Biochemist: The target is the ribonuclease P protein component from Erysipelotrichales.

Target sequence: MQKSYRIKKSQEIEQVMKRGRSKANPYFIVYKYANKETDNFRIAISVGKKVGKAFERNKIKRYIRNVTTEHKHEMNPDYDYFVIARKGVKDLDYATFKEKLEQLYKKMDIIPK

Starting minibinder: DEEDEEEIRQLLKELLELVEELGDQELRNSIQQFFAILEDLDDGIEQVAEAIREFIAAIRSGNGGYDEAISELTRVILKSFDGIEFVQ

Co-folded model of the target and the binder:
């Protein structure tokens, strides 16, 4: 059951990457994809093993969730998002991390400019 | 490994050139984005290279199947990351 569920999740993330619109900076790649099948937006988050150890990767995932949550009332509920943290984020403090992620969110019209 | 990364980079460049000749902007954009994640790849580098070679072969054969090819490449790339799931 969990194995089947993970396969379905992979296919949904695949659609976001394959058919979504994206932008990148040196720290993040962000995709968005219109999906009206849910009542609220969804976000998938990826941090590769080369970014750091498990605790470092979990911290980065928390940072992405925190930044996104600050903006949840501004985000279109009919979209799925996929955020990939790149190797460069390891050395960022939270203020800079937030700024770099928000820059992409603004460029992609995920949040207001 | 730098040698493996360079091989994948060269394969992606070849693939991008072929996709540009096809005129498929969606595929081009997808391939372009994969350059950004090359240094972030974990395990599965050989499988990524193989998926790119199969994609190149599909274009050169003119046999179609490009949606399946980009899906397979995407799936293989995603295996290099963990903890991926939607949250709300």
């Amino acid at each position: 059951m969990q194995k089947s569920y993970r396969i379905k999740k992979s296919q949904e993330i695949e659609q976001v990457m394959k058919r979504g619109r994206s932008k990148a900076n040196p720290y993040f790649i962000v995709y968005k994809y219109a999906n009206k099948e849910t009542d609220n937006f969804r976000i998938a988050i990826s941090v590769g093993k080369k970014v750091g150890k498990a605790f470092e990767r979990n911290k980065i995932k928390r940072y992405i969730r925190n930044v996104t949550t600050e903006h949840k009332h501004e985000m279109n509920p009919d979209y799925d998002y996929f955020v990939i943290a790149r190797k460069g984020v390891k050395d960022l403090d939270y203020a800079t991390f937030k700024e770099k992620l928000e820059q992409l969110y603004k460029k992609m019209d995920i949040i207001p400019k | 490994d730098e040698e493996d990364e360079e091989e994948i980079r060269q394969l992606l460049k070849e693939l991008l050139e072929l996709v540009e000749e096809l005129g498929d902007q969606e595929l081009r954009n997808s391939i372009q984005q994969f350059f950004a994640i090359l240094e972030d790849l974990d395990d599965g580098i050989e499988q990524v290279a193989e998926a790119i070679r199969e994609f190149i072969a599909a274009i050169r054969s003119g046999n179609g199947g490009y949606d399946e090819a980009i899906s397979e490449l995407t799936r293989v790339i995603l295996k290099s990351f963990d903890g991926i799931e939607f949250v709300q």

Structural biologist: All structures and binding outcomes here are computed predictions, with nothing measured experimentally.

Biochemist: The first round is Phe86Gly, in the binder's tail. What happens?

Structural biologist: The model finds this design more likely to bind, so it becomes the baseline. Phenylalanine lies against target Ile13, Ile43, Ala44 and their charged neighbours, whereas glycine only grazes Arg6, Ile7 and Lys8. Lost contacts hardly explain a gain, but a more flexible tail may let the rest settle better.

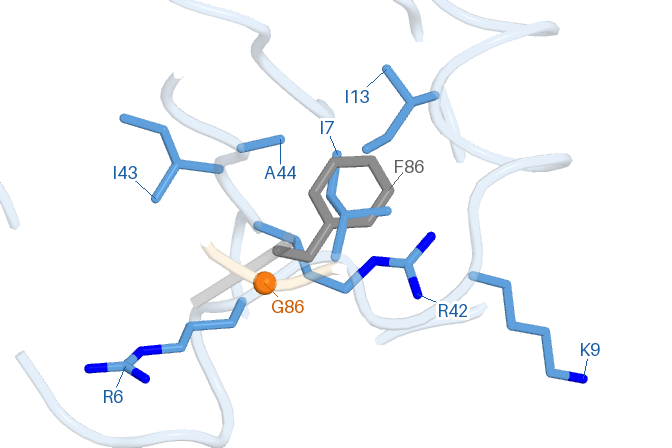
Phe86Gly near target Ile7, Ile13, Ile43 and Ala44, with the old side chain gray, the new one orange and target residues blue. The close-ups each come from a single predicted structure, whose polar contacts are dashed; some don't hold up in repeat predictions, and the text doesn't count them.

Biochemist: What about Arg75Tyr + Gly86Trp, in helix 4 and the tail?

Structural biologist: Predicted binding becomes far less likely. Arg75 rests against target Glu14 in the baseline, but the mutant cannot be placed reliably. Removing a complementary charge or restoring bulk to the tail could each be responsible.

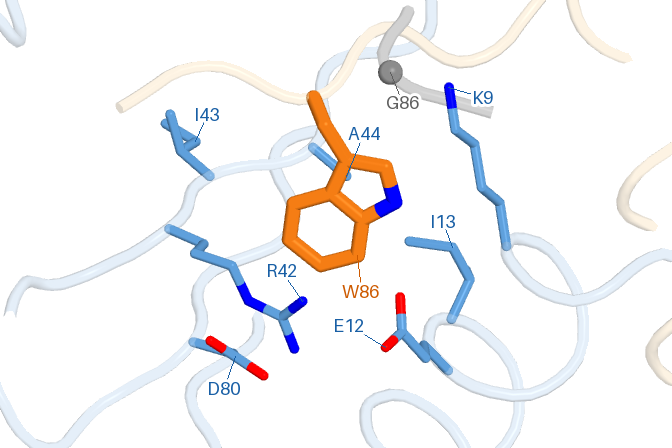
Gly86Trp with target Lys9, Glu12, Ile13, Arg42 and Ile43.

Biochemist: And Ser30Arg, in helix 2?

Structural biologist: Less likely to bind, by the model. Arginine keeps serine's hydrogen bond to the backbone of target Lys18 and also leans on that residue, but binder Gln33 loses contacts with target Arg21 and Ser22. A long, positive side chain may fit poorly in this basic patch.

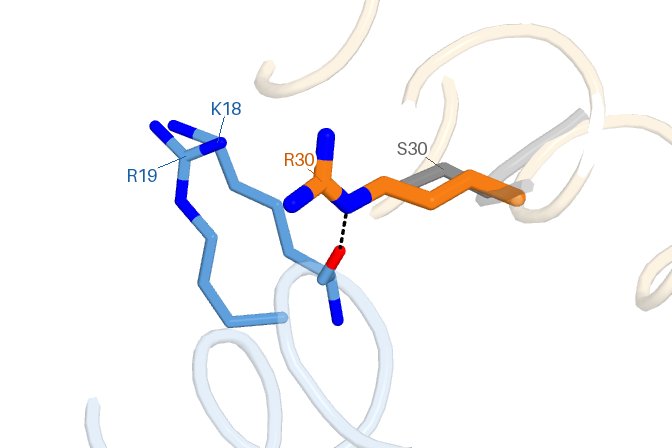
Ser30Arg beside target Lys18 and Arg19.

Biochemist: How does Ser71Asp fare in helix 4?

Structural biologist: It lowers the predicted chance of binding. A hydrogen bond to target Lys18 becomes a salt bridge, which looks attractive. However, binder Thr74 loses contact with Lys18, and binder Ala36 loses its backbone hydrogen bond to target Arg86. In this setting, the charge pair may not repay those losses.

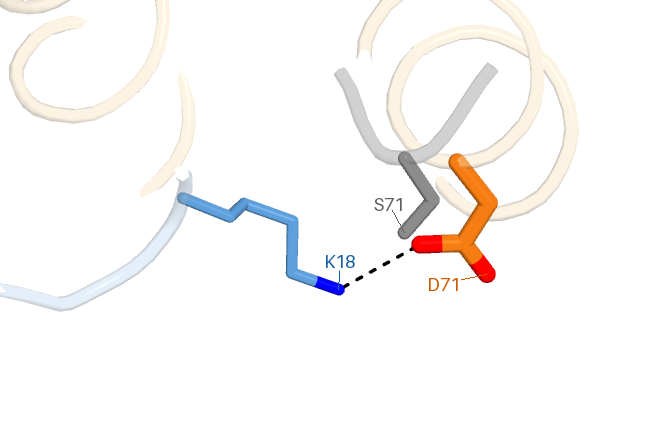
Ser71Asp beside target Lys18.

Biochemist: Next is Gln33Glu + Glu85Asp, in helix 2 and the tail.

Structural biologist: The model rates that far less likely to bind. Gln33 hydrogen-bonds to target Ser22 and the Gly20 backbone, while glutamate merely touches Ser22, perhaps because it lacks the amide's hydrogen donor. The shorter Asp85 keeps the salt bridge to target Arg65 but loses the one to Arg6. Either mutation could matter.

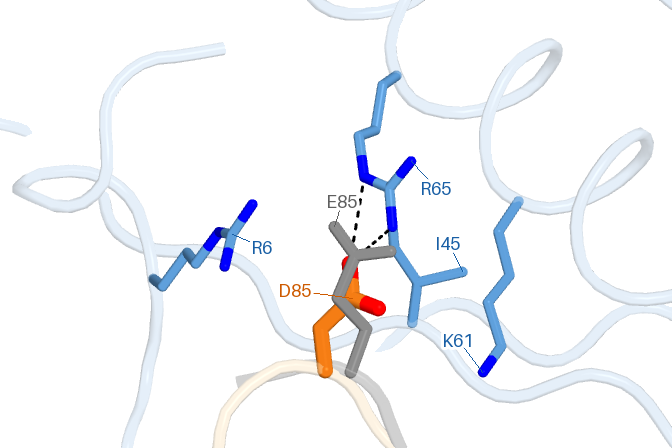
Glu85Asp with target Arg6, Ile45, Lys61 and Arg65.

Biochemist: What does Ile77Met do in helix 4?

Structural biologist: It makes binding far less likely in the prediction. Isoleucine just brushes target Met17, and methionine has no consistent target contact. Binder Gln33 also loses several contacts. So little direct change explains the drop poorly; isoleucine may support the binder's own helix packing.

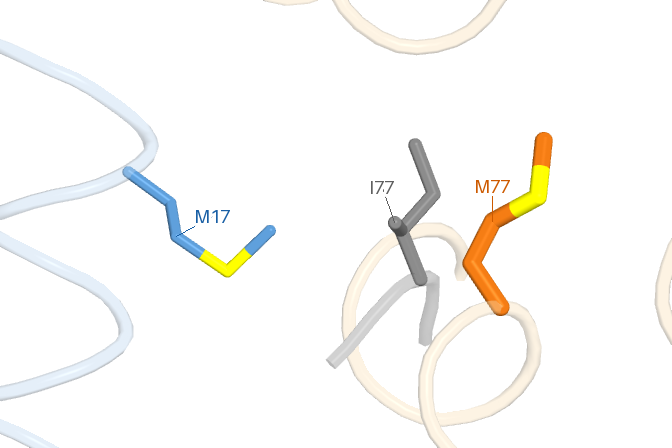
Ile77Met near target Met17.

Biochemist: And Leu41Trp + Gly83Leu, in the loop after helix 2 and the short strand?

Structural biologist: Far less likely to bind, according to the model, with no dependable docking arrangement. In the baseline, Leu41 skims target Lys50 and the Gly83 backbone hydrogen-bonds to target Lys61. Both mutations add bulk, so crowding is plausible at either site.

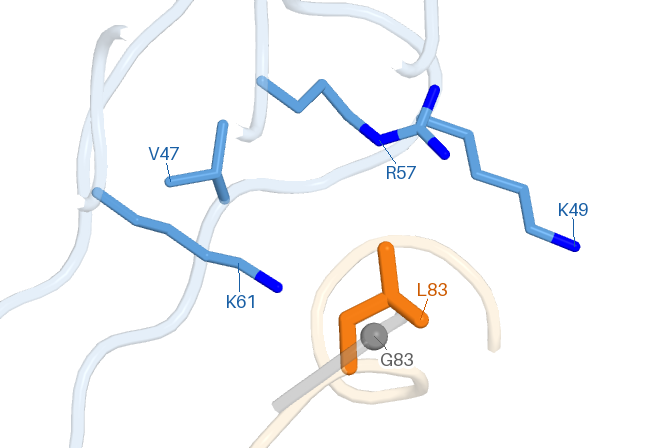
Gly83Leu with target Val47, Lys49, Arg57 and Lys61.

Biochemist: What about Asp42Gly, in that same loop?

Structural biologist: The modelled likelihood of binding falls. Aspartate sits against target Gly48 and Lys49 and hydrogen-bonds to the Lys49 backbone, while glycine holds no lasting contact. An acidic side chain probably helps secure this loop against the lysine-rich stretch.

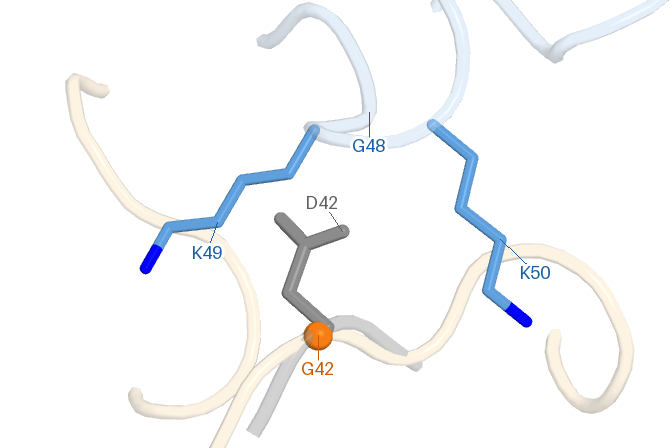
Asp42Gly near target Gly48, Lys49 and Lys50.

Biochemist: How does Ser30Ala compare with the baseline?

Structural biologist: It comes out less likely to bind in the model. Alanine touches target Lys18 but cannot make serine's hydrogen bond to its backbone. The binder shifts, and its Gln33 loses contacts with target Gly20, Arg21 and Ser22. Together with the arginine result, this suggests position 30 suits a side chain both small and polar.

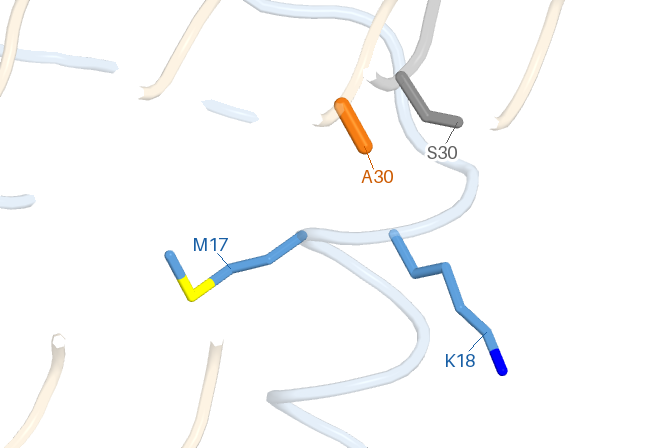
Ser30Ala beside target Met17 and Lys18.

Biochemist: Now Ala36Leu + Asp40Gln, both in helix 2?

Structural biologist: The pair is predicted to be less likely to bind. Leucine meets target Ile29, but the position's backbone hydrogen bond to target Arg86 disappears. Glutamine trades aspartate's salt bridge with Arg86 for hydrogen bonds to the backbones of target Gly48 and Ala85. Releasing Arg86 may be the cost, though the mutations' effects cannot be separated.

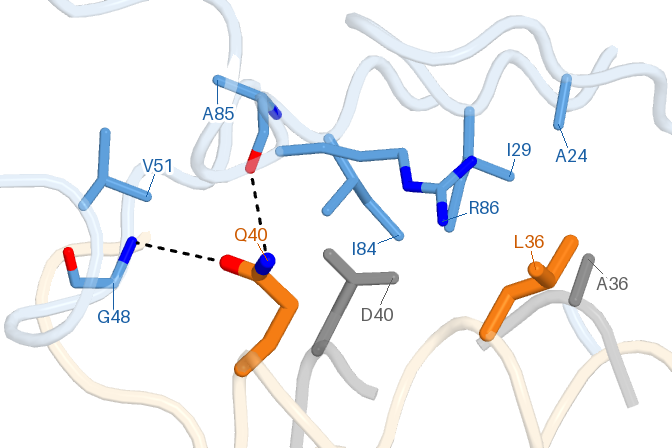
Ala36Leu + Asp40Gln with target Ile29, Gly48, Ile84, Ala85 and Arg86.

Biochemist: And Ala36Leu + Ile84Asp, with the second mutation just after the binder's strand?

Structural biologist: This one is more likely to bind, by the model, and becomes the baseline. Leu36 keeps the backbone hydrogen bond to target Arg86 and also nestles against it. Binder residue 84 leaves target Phe82, pairs backbone to backbone with target Ile45, and forms a salt bridge with Arg65. That may fasten the binder along the target's sheet, outweighing some lost contacts at binder Gln33, but neither mutation is tested alone.

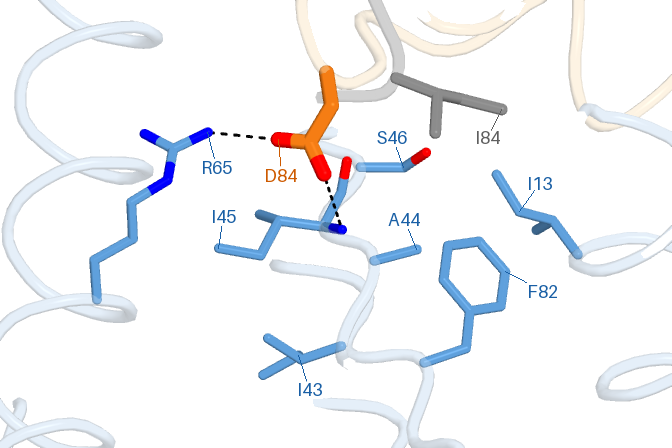
Ile84Asp with target Ile45, Ser46, Arg65 and Phe82.

Biochemist: What does Lys79Glu do, late in helix 4?

Structural biologist: The model judges it less likely to bind. Both side chains only graze target Lys49, so reversing the charge creates no salt bridge. Binder Leu36 loses some contact with target Arg86, but the contacts offer no clear explanation.

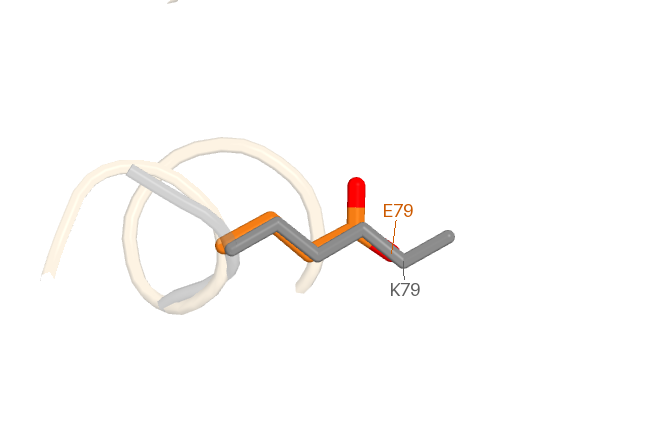
Lys79Glu, with no target residue close enough to be drawn.

Biochemist: And Ser71Gly + Leu78Gln, also in helix 4?

Structural biologist: The predicted chance of binding drops sharply. Glycine gives up the hydrogen bond to target Lys18. Leu78 fits against target Ile13, Glu14, Met17 and Phe82, a mostly hydrophobic patch that polar glutamine scarcely reaches. Both losses could contribute, as could glycine's tendency to loosen helices.

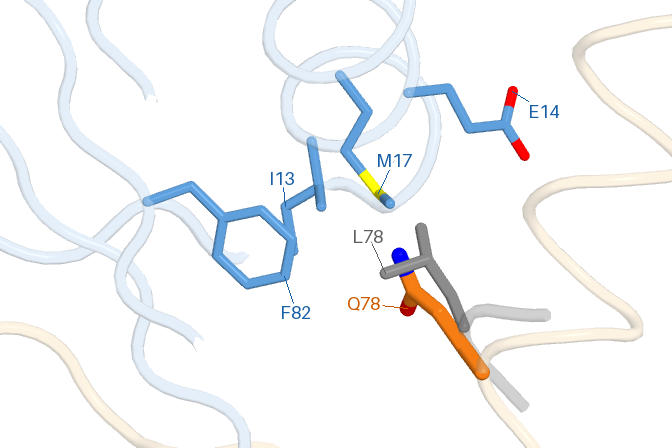
Leu78Gln with target Ile13, Glu14, Met17 and Phe82.

Biochemist: What about Glu39Ala + Phe81Asn, in helix 2 and the strand?

Structural biologist: Binding is far less likely, the model says. Alanine loses glutamate's salt bridge to target Arg86 and the backbone hydrogen bond to Lys50. Phe81 covers target Gly48 and Ile84, whereas asparagine hydrogen-bonds to Ser46 instead. One polar contact probably cannot replace both a charge pair and an aromatic surface.

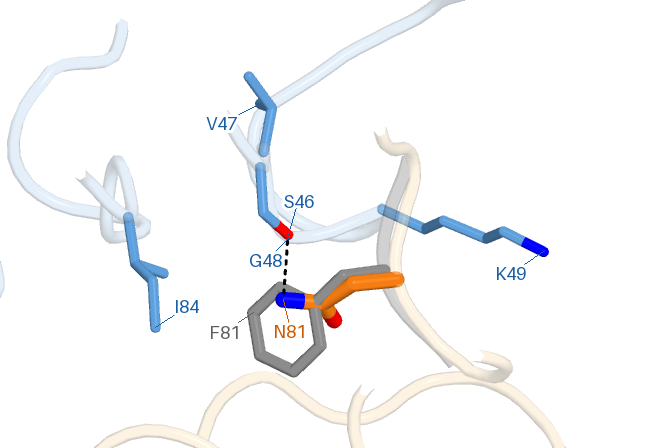
Phe81Asn with target Ser46, Val47, Gly48 and Ile84.

Biochemist: How does Asp40Trp fare?

Structural biologist: By the model, it is far less likely to bind. Tryptophan spreads across target Gly48, Val51 and Ile84 through Lys87, but forfeits the Arg86 salt bridge and the hydrogen bond to the Lys87 backbone. Binder Leu36 also loses hold of Arg86. As with glutamine, the missing negative charge seems to matter more than the added contact.

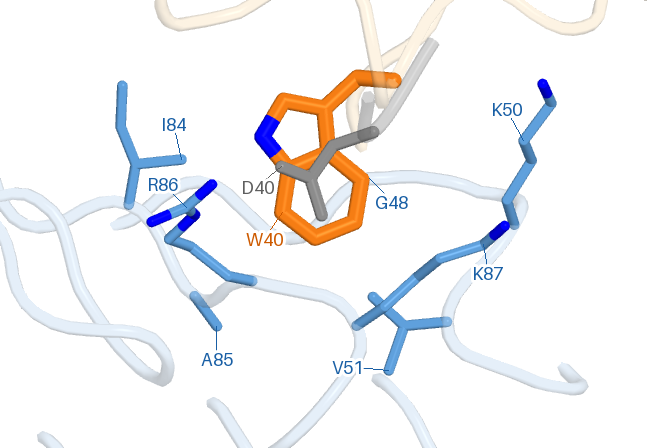
Asp40Trp with target Gly48, Val51, Ile84, Arg86 and Lys87.

Biochemist: And Asn29His + Ser71Asp, in helices 2 and 4?

Structural biologist: The prediction is that it is more likely to bind, and both mutations enter the baseline. Asn29 has no stable target contact, while histidine rests against target Arg19 and hydrogen-bonds to the Gly20 backbone. Binder Gln33 gains hydrogen bonds to the target's Met17 and Gly20 backbones, and Asp71 again bridges to Lys18. Ser71Asp alone fares worse on an earlier baseline, so histidine may be the difference, but the intervening mutations could also matter.

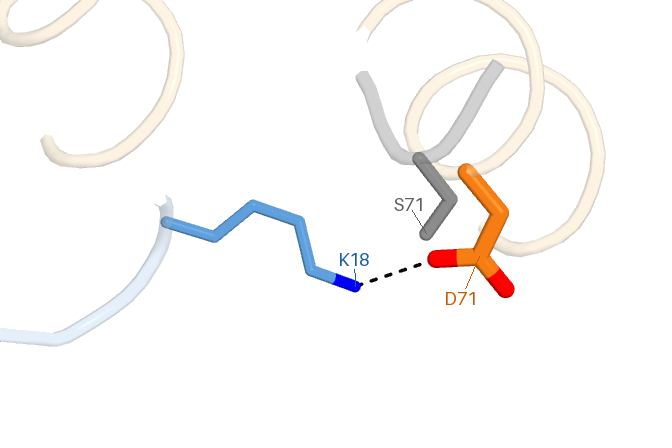
Ser71Asp with target Lys18.

Biochemist: Which design is best overall?

Structural biologist: The one carrying Asn29His + Ala36Leu + Ser71Asp + Ile84Asp + Phe86Gly. The model finds it far more likely to bind than the starting design and is confident in its interface.

Final sequence: DEEDEEEIRQLLKELLELVEELGDQELRHSIQQFFLILEDLDDGIEQVAEAIREFIAAIRSGNGGYDEAIDELTRVILKSFDGDEGVQ

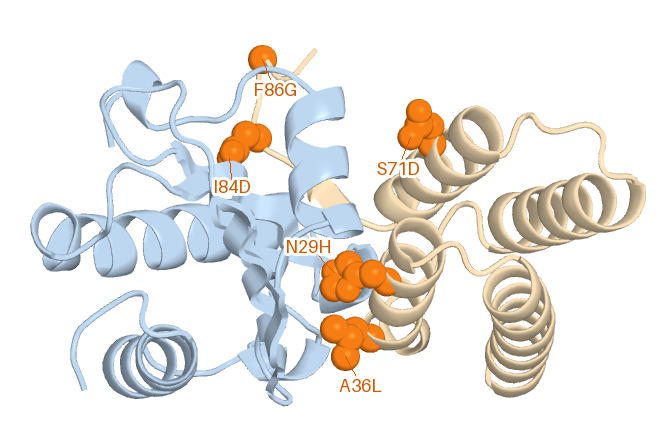
The whole final complex, with the target pale blue, the binder pale orange and side chains that differ from the start as orange spheres.

Biochemist: So what does this target want from a binder?

Structural biologist: The predictions favor well-placed acidic side chains around a hydrophobic centre. Binder Glu39 and Asp40 engage target Arg86, Asp42 lies by the target's Lys49 and Lys50, and Asp82 and Asp84 pair with the target's strand backbone while bridging to Arg57, Lys61 and Arg65. In the centre, binder Leu78 covers target Met17 and Phe82, binder Phe81 covers Gly48 and Ile84, and binder Leu36 and Ile37 meet Ile29. Along helix 2, the predictions favor hydrogen-bond donors at His29, a small Ser30 and Gln33, facing the target's backbone from Met17 to Gly20.

They favor keeping binder Ile77, and glycine over phenylalanine at 86. They disfavor trading the acid at 40 for bulk and, though only paired mutations show it, making 78 or 81 polar or enlarging 41 and 83. Added negative charge is not automatically helpful: it is disfavored at 79, and at 71 it is favored only alongside other mutations.